# Editing a nanobody against 3-oxoadipate enol-lactonase

The target is 3-oxoadipate enol-lactonase from Comamonas.

Target sequence: MPTVHLNQNHIHYAFDETAGADKPVLVLSNSLGTSMSMWEPQRPLFAHYRVLRYDTRGHGGSSSDPGPYTMAQLGQDVIALMDHLGIAKAHFCGLSMGGMVGIHLAIHAADRFDKLVLANTNAHTASPQFWQARITTLRSEGGIANIADGVMARFFSPEFTLLHSDTVARFKADMLATSLAGYTACCAAIRDMDFRAGLPNIANPVLVIVGNKDQAAPPEHGQFIANQVQSGAVLALDAAHISNVEAADAFSQAVQRFLG

Starting nanobody, numbered sequentially rather than by an antibody scheme: EVQLVESGGGVVQPGRSLRLSCAASGFTVSKHIIHWVRQAPGKGLEWIGNIWFGGSTDYNPSLKSLVTISRDDSTNTLYLQMNSLRAEDTAIYYCARNPAFGGDGSVGGGYWGKGTLVTVSS

Computed backbone of the complex, before any changes:
Amino acid sequence: MPTVHLNQNHIHYAFDETAGADKPVLVLSNSLGTSMSMWEPQRPLFAHYRVLRYDTRGHGGSSSDPGPYTMAQLGQDVIALMDHLGIAKAHFCGLSMGGMVGIHLAIHAADRFDKLVLANTNAHTASPQFWQARITTLRSEGGIANIADGVMARFFSPEFTLLHSDTVARFKADMLATSLAGYTACCAAIRDMDFRAGLPNIANPVLVIVGNKDQAAPPEHGQFIANQVQSGAVLALDAAHISNVEAADAFSQAVQRFLG
Amino acid sequence: EVQLVESGGGVVQPGRSLRLSCAASGFTVSKHIIHWVRQAPGKGLEWIGNIWFGGSTDYNPSLKSLVTISRDDSTNTLYLQMNSLRAEDTAIYYCARNPAFGGDGSVGGGYWGKGTLVTVSS
């Protein structure tokens, strides 16, 4: 897995170009507390796009500099990675925190992107106090383990957890293996973001994916994004927060149908 | 301002066909997913189907053989063709952009027209 030193950090990434040099690039951007492996169910897309996956700053094989982070810094990591790889323009698909990164990029780097898929995400953090309390809990003895079970319960529906407990266990293990400093720094980026004023300026085509059972990013948050951007649509999947895994086939089909 | 205006409703005999229109203004219909939804008297909202950016469609499986959704981009208008109408198809018919979805499959929120009434009566 290649790693590149960018923006005083190093980024662990995978760029699958087996679809062919003439195919568009699709950047996949992760949820908080996950790695690029969260996108394994999206391998059907790799037949149609050159797929760029990366570990978010503070996660996986990427550097975990002390925080706090901002969405601008997380967005600049994507731009620096694209520049390193010679990618002038790409499609983007981000889930949750990756969706917030996508909103930042669509506002501030629109010329680098064509279509965006924003899944299970928000444009505005309604309760910064929740995220500050999470940061406080993360700093107490036990760290990420203090919140891991609660996060898994929001990531996946009870039905999915019952039927696919091995998958939930793998996501929990990834979360527990995440740098405490990196995880905490990303929580600050989420706590502080508010993109509502910029949404009307987004001219890129946007598909917003929501999960009917998503308690972390309820569907009305996605509907708001789709209604505010210039060319937006919303699609609901029968899933909780990690809809690309829980409703993998429907997610992949919706992305491919939107991107073309 | 986003507006959707349904038309073409009325009284129709069972077994007949009817085409409803949804005229859109304030946005380009081919850049959005647009839905048809209906509400029978005393019932909740029932999703009929949608039309995607490229013109492909999805339908409620229970209605798939009875309805066709189409779009005329030159007039910014959507259509709902309904065939073999039954008394149970009596409803107010809406078109909607970006509706909110409930966990039970219900829809609400977003941009809606005021609806057009279809009455199927012998």
């Amino acid at each position: 897995m290649p790693t590149v030193h960018l923006n005083q950090n190093h980024i662990h990434y995978a760029f699958d170009e087996t679809a062919g040099a003439d195919k568009p690039v699709l950047v996949l951007s992760n949820s908080l507390g996950t790695s690029m492996s969260m996108w394994e169910p999206q391998r059907p897309l790799f037949a149609h796009y050159r797929v760029l996956r990366y570990d978010t700053r503070g996660h996986g094989g990427s550097s975990s500099d002390p925080g706090p982070y901002t969405m601008a810094q997380l967005g600049q990591d994507v731009i620096a990675l694209m520049d390193h790889l010679g990618i002038a323009k790409a499609h983007f698909c981000g889930l949750s925190m990756g969706g917030m990164v996508g909103i930042h990029l669509a506002i501030h780097a629109a010329d680098r992107f064509d279509k965006l898929v924003l899944a299970n995400t928000n444009a505005h953090t309604a309760s910064p106090q929740f995220w500050q309390a999470r940061i406080t809990t993360l700093r107490s003895e036990g760290g990420i383990a203090n919140i891991a079970d609660g996060v898994m319960a929001r990531f996946f529906s009870p039905e999915f957890t019952l039927l696919h407990s091995d998958t939930v266990a793998r996501f929990k293990a990834d979360m527990l293996a995440t740098s405490l400093a990196g995880y905490t720094a990303c929580c600050a980026a989420i706590r502080d973001m508010d993109f509502r004023a910029g949404l009307p300026n987004i001219a890129n085509p946007v598909l917003v994916i929501v999960g009917n059972k998503d308690q972390a990013a309820p569907p009305e948050h996605g509907q708001f994004i789709a209604n505010q951007v210039q060319s937006g649509a919303v699609l609901a999947l029968d899933a909780a927060h990690i809809s690309n895994v829980e409703a993998a086939d429907a997610f992949s089909q919706a992305v491919q149908r939107f991107l073309g | 301002e986003v507006q959707l205006v349904e038309s073409g409703g009325g009284v129709v005999q069972p077994g007949r066909s009817l085409r409803l229109s949804c005229a859109a203004s304030g946005f380009t219909v081919s850049k959005h997913i647009i839905h048809w939804v209906r509400q029978a008297p005393g019932k909740g909202l029932e999703w009929i189907g949608n039309i995607w950016f490229g013109g492909s469609t999805d339908y409620n499986p229970s209605l798939k053989s009875l309805v066709t959704i189409s779009r005329d981009d030159s007039t910014n208008t959507l259509y709902l063709q309904m065939n073999s109408l039954r008394a149970e198809d009596t409803a107010i018919y809406y078109c909607a952009r970006n509706p909110a979805f409930g966990g039970d499959g219900s829809v609400g929120g977003g941009y809606w027209g005021k609806g057009t009434l279809v009455t199927v009566s012998s």

All structures and binding effects here are computed; none of these nanobodies has been made or measured.

## 1. K31→R

In the nanobody's CDR1, K31 rests against target S231 and hydrogen-bonds to it through its own backbone. Changing it to arginine is expected to help greatly.

R31 keeps those contacts and adds a hydrogen bond to the backbone of A203, in a target loop. Since the charge is unchanged, the gain probably comes from arginine's longer reach and its broad array of hydrogen-bond donors. This candidate becomes the parent sequence, the basis for further edits until another outperforms it.

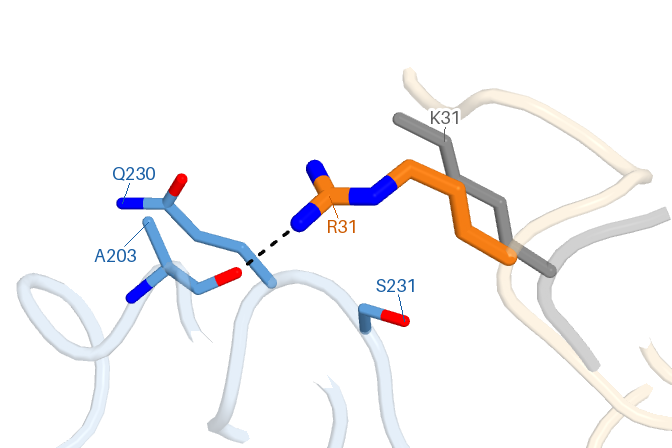
K31→R, with the old side chain in gray, the new one in orange and target A203, Q230 and S231 in blue. In every panel, a dashed line is a polar contact in that particular model; a bond that most other predictions lack is treated as absent in the text.

## 2. I33→S, S56→R and G103→V

I33 in CDR1 lies against target A233, S56 in CDR2 hydrogen-bonds to target R257, and G103 in CDR3 has no consistent partner. The calculation strongly disfavors the combined edits.

No reliable binding arrangement emerges, so the new contacts are unknown. Serine may give up a hydrophobic contact, and an arginine beside target R257 may be repelled, but the effects cannot be separated.

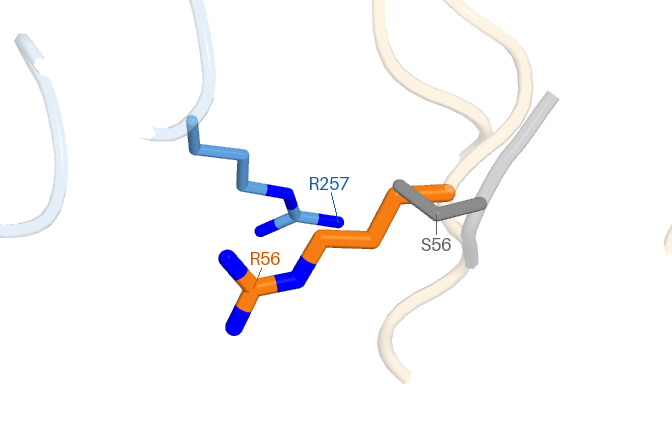
S56→R near target R257, overlaid on the parent's pose.

## 3. D58→Q, R97→Y and N98→W

D58 in CDR2 forms a salt bridge with target R257, and R97 in CDR3 hydrogen-bonds to the backbone of target N227. The neighboring N98 bonds to target N227 and to the target backbone at A226 and G232. It also touches target A233 and V234, while its own backbone bonds to target Q223. This candidate underperforms badly in silico.

Its position on the target is uncertain. Losing a charge pair and forcing aromatic rings into a polar network could both contribute.

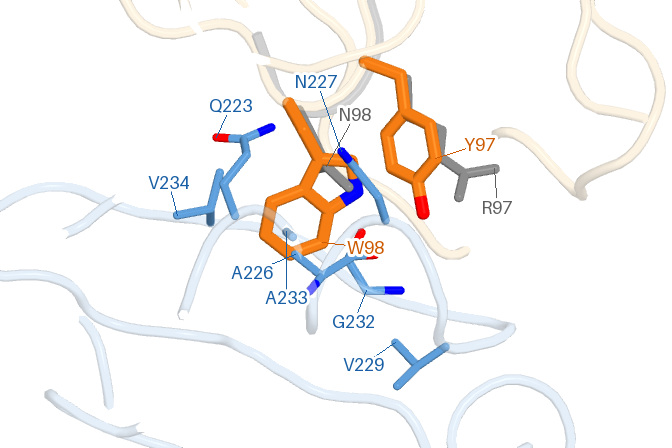
N98→W and R97→Y on the parent's pose, among target residues including Q223, A226, N227 and G232.

## 4. N98→H

Here N98 changes alone, at the spot where it links the target helix carrying N227 to the strand carrying G232. The modelled interaction gets much weaker.

There is no trustworthy complex to inspect. Histidine can donate and accept hydrogen bonds, but its ring is larger than an amide and presents them differently. The site therefore seems to need asparagine's geometry as well as its polarity.

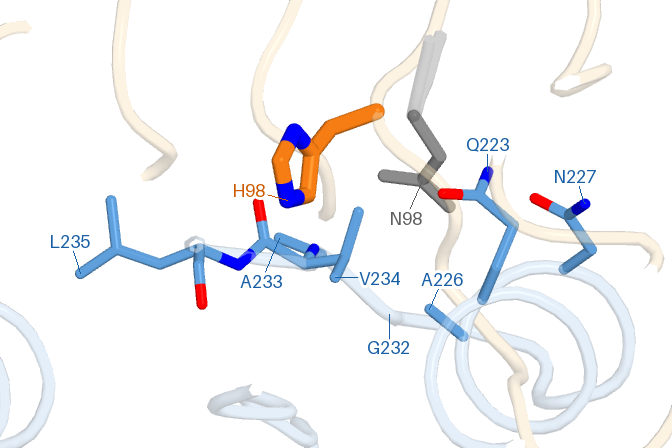
N98→H superposed on the parent's pose, with target Q223, A226, N227 and G232 to L235.

## 5. W52→D

W52 in CDR2 leans on R257 and F258 in a target helix. An aspartate in its place is expected to hurt severely.

The prediction no longer settles on a binding mode. An acid near target R257 might look attractive, but any such attraction apparently cannot replace the broad indole surface, which suits both an arginine and a phenyl ring as neighbors.

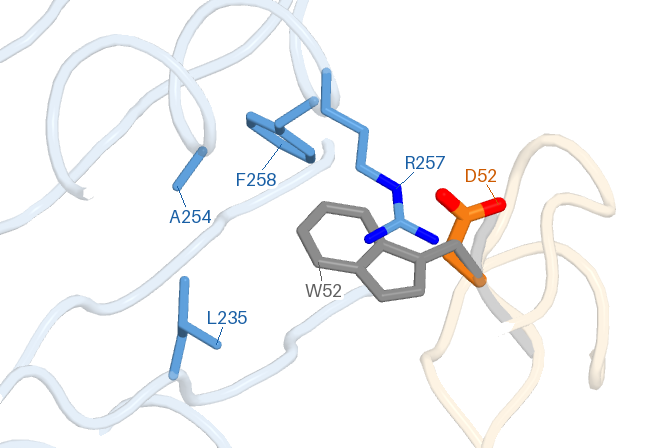
W52→D in the parent's pose, beside target L235, A254, R257 and F258.

## 6. I33→T and D58→E

Threonine keeps the branching of I33, which contacts target A233, and glutamate keeps the charge of D58, which pairs with target R257. Together they are heavily disfavored by the calculation.

The candidate cannot be placed with confidence. Threonine is smaller and more polar than isoleucine, and glutamate's extra carbon could misalign the salt bridge. Either edit, or both, may be responsible.

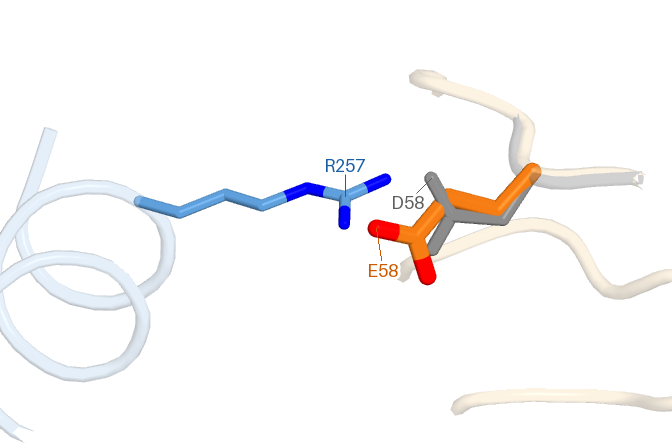
D58→E and target R257, with the candidate laid over the parent's pose.

## 7. I33→A, I34→M and D104→P

This candidate shortens I33, the partner of target A233. It also changes I34 in CDR1 and D104 in CDR3, neither of which regularly touches the target. In silico, it underperforms the parent sequence by a wide margin.

No dependable pose results. Lost packing at position 33 is one plausible cause, though methionine could also disturb the nanobody's interior, and proline could restrict the shape of CDR3.

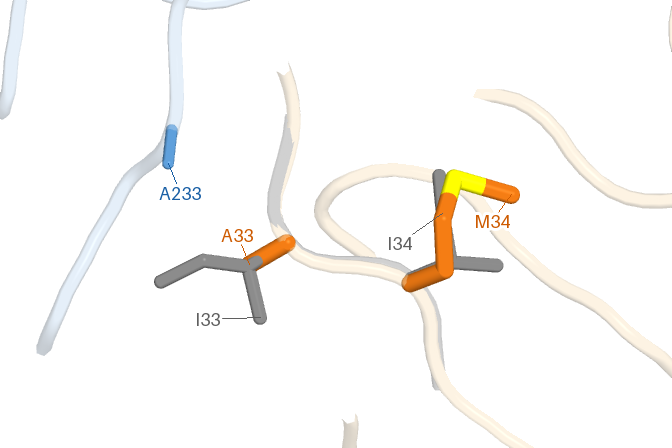
I33→A and I34→M, shown on the parent's pose with target A233.

## 8. D58→W

The only edit replaces D58, the acid paired with target R257, with a large, neutral aromatic residue. The modelled interaction weakens sharply.

The binding geometry is left unresolved. Tryptophan can stack against arginine but cannot form a salt bridge, and it needs far more room. This isolates position 58 as sensitive, without showing whether lost charge or added bulk matters more.

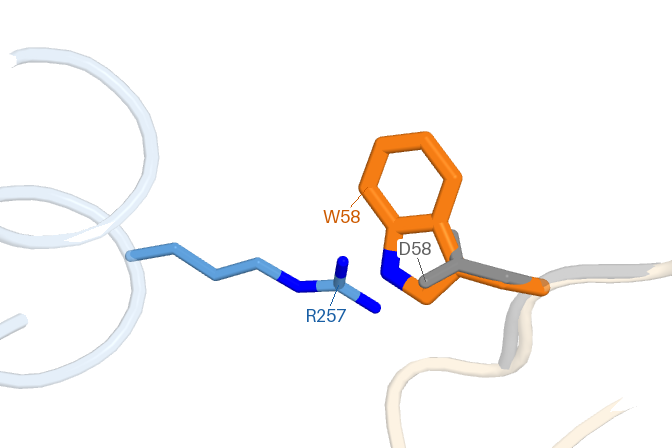
D58→W next to target R257, superposed on the parent's pose.

## 9. N98→V, G110→H and Y111→G

All of these edits fall in CDR3. N98 holds the polar network around target N227, G110 grazes target Q223 and N227, and Y111 rests on N227 and hydrogen-bonds to its backbone. The set is expected to hurt a great deal.

The resulting model is too uncertain to read for contacts. Valine's side chain cannot hydrogen-bond, which fits the earlier results at position 98, but removing the ring at 111 or crowding position 110 may add to the loss.

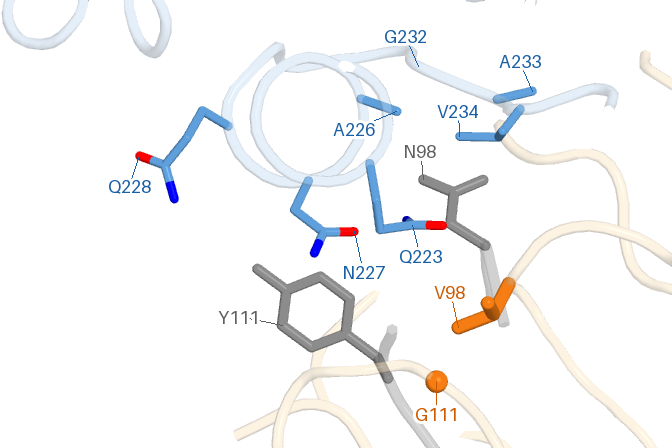
N98→V and Y111→G, with target residues including Q223, A226, N227 and G232.

## 10. I33→A and S56→T

Alanine trims the side chain facing target A233, while threonine adds a methyl group to the serine that bonds to target R257. The calculation disfavors this pair by a large margin.

A well-defined complex is again missing. Every candidate so far that shrinks I33 fares poorly, suggesting that its hydrophobic bulk matters. Each carries other edits, however, and here the added methyl could misdirect the hydroxyl at position 56.

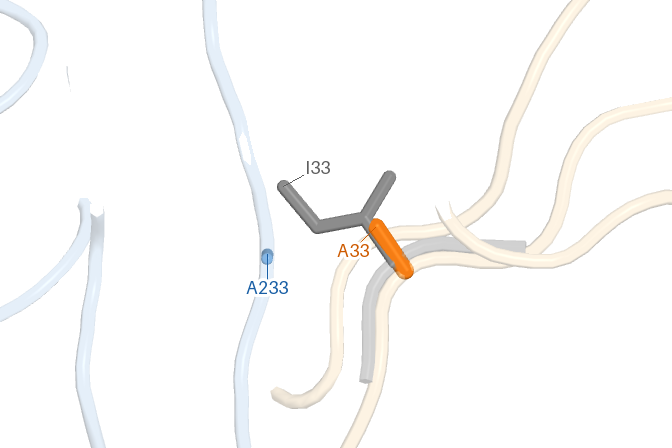
I33→A opposite target A233, overlaid on the parent's pose.

## 11. W52→A

Alanine removes the ring that W52 sets against target R257 and F258, without introducing a charge. The candidate greatly underperforms in silico.

Although it yields no credible pose, it helps interpret W52→D. A neutral replacement is also costly, so the missing indole is the simplest explanation for both results.

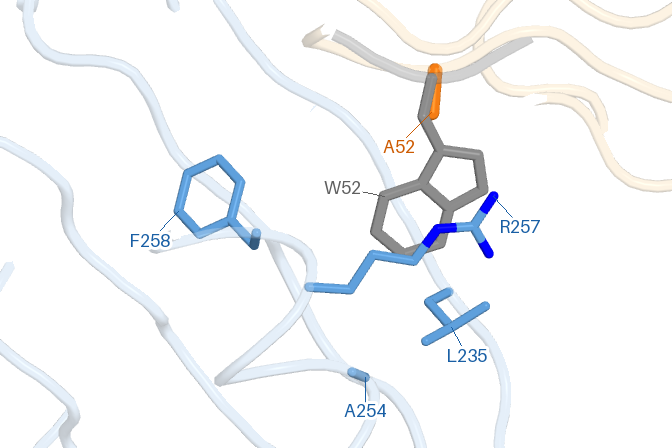
W52→A on the parent's pose, near target L235, A254, R257 and F258.

## 12. H32→L and A100→H

H32 in CDR1 hydrogen-bonds to the target backbone at Q230 and G232 and sits against target S231. A100 in CDR3 only brushes target Q223. With both replaced, the modelled interaction gets far weaker.

Where this candidate would sit is unclear. Leucine cannot reproduce histidine's side-chain hydrogen bonds, a likely cost, though the new ring at position 100 may also fit poorly.

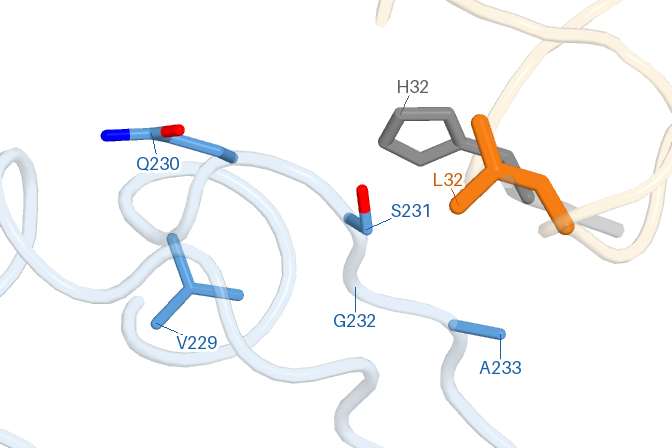
H32→L beside the target segment from V229 to A233.

## 13. P99→M and A100→R

These adjacent CDR3 residues make only glancing contact, P99 with target Q223 and V234, and A100 with Q223. The calculation strongly favors replacing them with methionine and arginine.

M99 merely skims target V234, but R100 lies against target V210, P219, V234 and A236. Arginine's long hydrocarbon stem probably covers a nonpolar patch beyond alanine's reach. Removing proline may also let the loop adjust, so neither edit earns sole credit.

Elsewhere, R31 gains a backbone-to-backbone hydrogen bond with target G232, while N98 loses its bond to G232 and its packing against target A233 and V234. Both edits join R31 in the parent sequence.

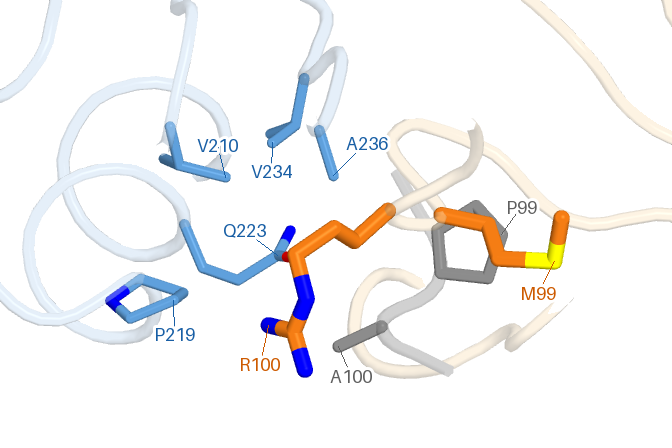
A100→R and P99→M, with target V210, P219, Q223, V234 and A236.

## 14. R31→Y, W52→V and R100→L

R31 bonds to target A203, S231 and G232, W52 meets target R257 and F258, and R100 covers the patch around target V234. Changing them together is expected to hurt substantially.

The new contacts cannot be assigned. Given the single edits at position 52, losing tryptophan could be enough, so this candidate says little about tyrosine at 31 or leucine at 100.

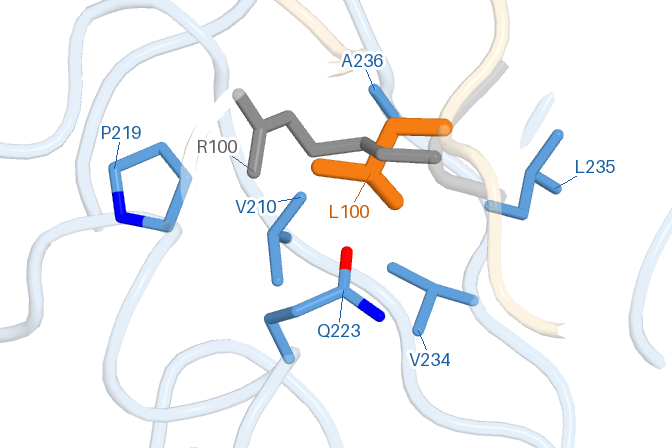
R100→L laid onto the parent's pose, among target residues including V210, P219, V234 and A236.

## 15. W52→Y, F101→Y and G103→Y

Tyrosine replaces W52, beside target R257 and F258. In CDR3 it also replaces F101, whose backbone bonds to that of target A236, and G103, which lightly touches A236. The modelled interaction becomes much weaker.

No convincing arrangement is found. A smaller aromatic ring may not substitute for the indole, but the added hydroxyl at 101 or the bulk at 103 could equally upset CDR3.

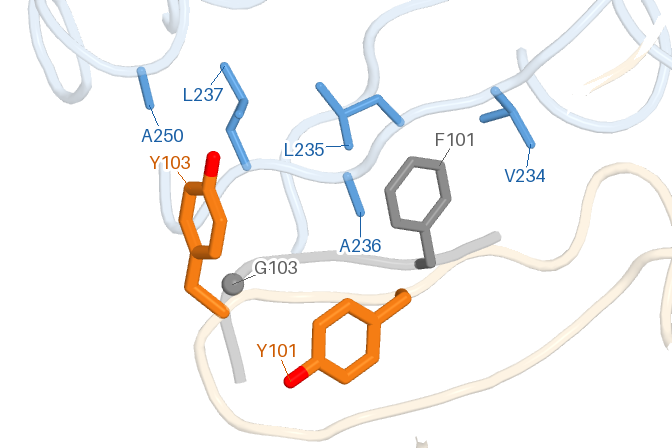
G103→Y and F101→Y, with target V234 to L237 and A250.

## 16. M99→L, G108→S and Y111→F

In CDR3, M99 skims target V234 and G108 grazes target Q223, while Y111 rests on target N227 and bonds to its backbone. This candidate outperforms the parent sequence in silico.

L99 and S108 remain marginal contacts. F111 still lies against target N227 but lacks the hydrogen bond, and N98 regains its bond to the backbone of target G232. A subtle repositioning of the loop may explain the gain, though the contacts do not reveal which edit drives it. All three edits are carried forward.

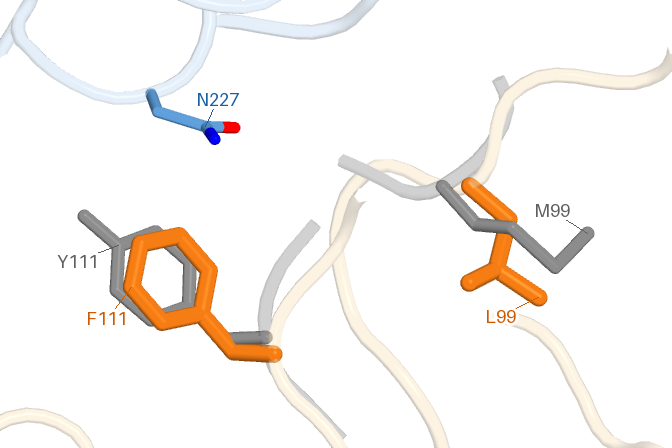
Y111→F and M99→L, shown with target N227.

## 17. W52→Q and L99→R

Glutamine takes the place of W52 against target R257 and F258, and arginine replaces L99 at the edge of target V234. The pair is strongly disfavored by the calculation.

The complex cannot be modelled reliably. A flexible amide probably cannot supply the indole's packing surface, in keeping with the other replacements of W52, while the effect of R99 is unknown. The parent sequence stays as it is.

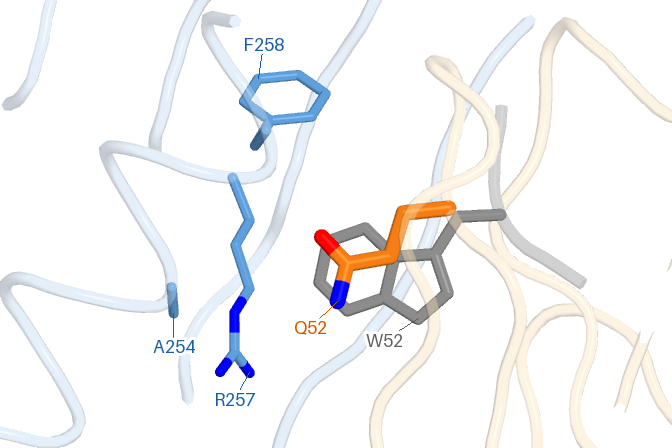
W52→Q near target A254, R257 and F258.

## What this target wants from a binder

The best-ranked design carries K31→R, P99→L, A100→R, G108→S and Y111→F. It far outperforms the starting nanobody in silico, and its interface is predicted with confidence.

Final sequence: EVQLVESGGGVVQPGRSLRLSCAASGFTVSRHIIHWVRQAPGKGLEWIGNIWFGGSTDYNPSLKSLVTISRDDSTNTLYLQMNSLRAEDTAIYYCARNLRFGGDGSVSGGFWGKGTLVTVSS

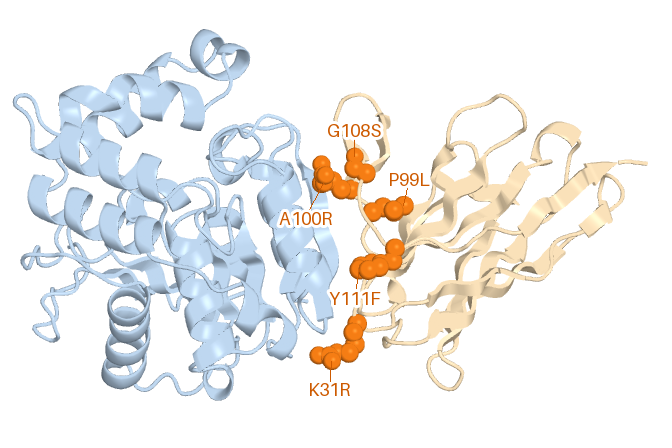
The final complex, with the target in pale blue, the nanobody in pale orange and the side chains that differ from the start as orange spheres.

In CDR1, the predictions favor side chains that hydrogen-bond to exposed target backbone: arginine at 31 for A203, and histidine at 32 for Q230 and G232. Beside them, the hydrophobic I33 covers target A233. The evidence for positions 32 and 33 comes only from combined edits.

In CDR2, they favor aromatic packing alongside short polar residues. W52 meets target R257 and F258, the unedited F53 lies against target G232, A233 and F258, and S56 and D58 engage target R257 through a hydrogen bond and a salt bridge.

In CDR3, they favor a compact amide at 98, bonding to target A226, N227 and G232, with R97 also reaching the backbone of N227. A long side chain with a polar tip appears to suit position 100: in the final model, R100 lies against target P219 and V234 and hydrogen-bonds to target Q223. At 111, a ring against target N227 seems sufficient without a hydroxyl.

The predictions argue most clearly against shrinking W52, exchanging N98 for histidine or putting a bulky neutral residue at 58, since each is costly as a single edit. More tentatively, they also favor keeping H32, I33 and S56 as they are.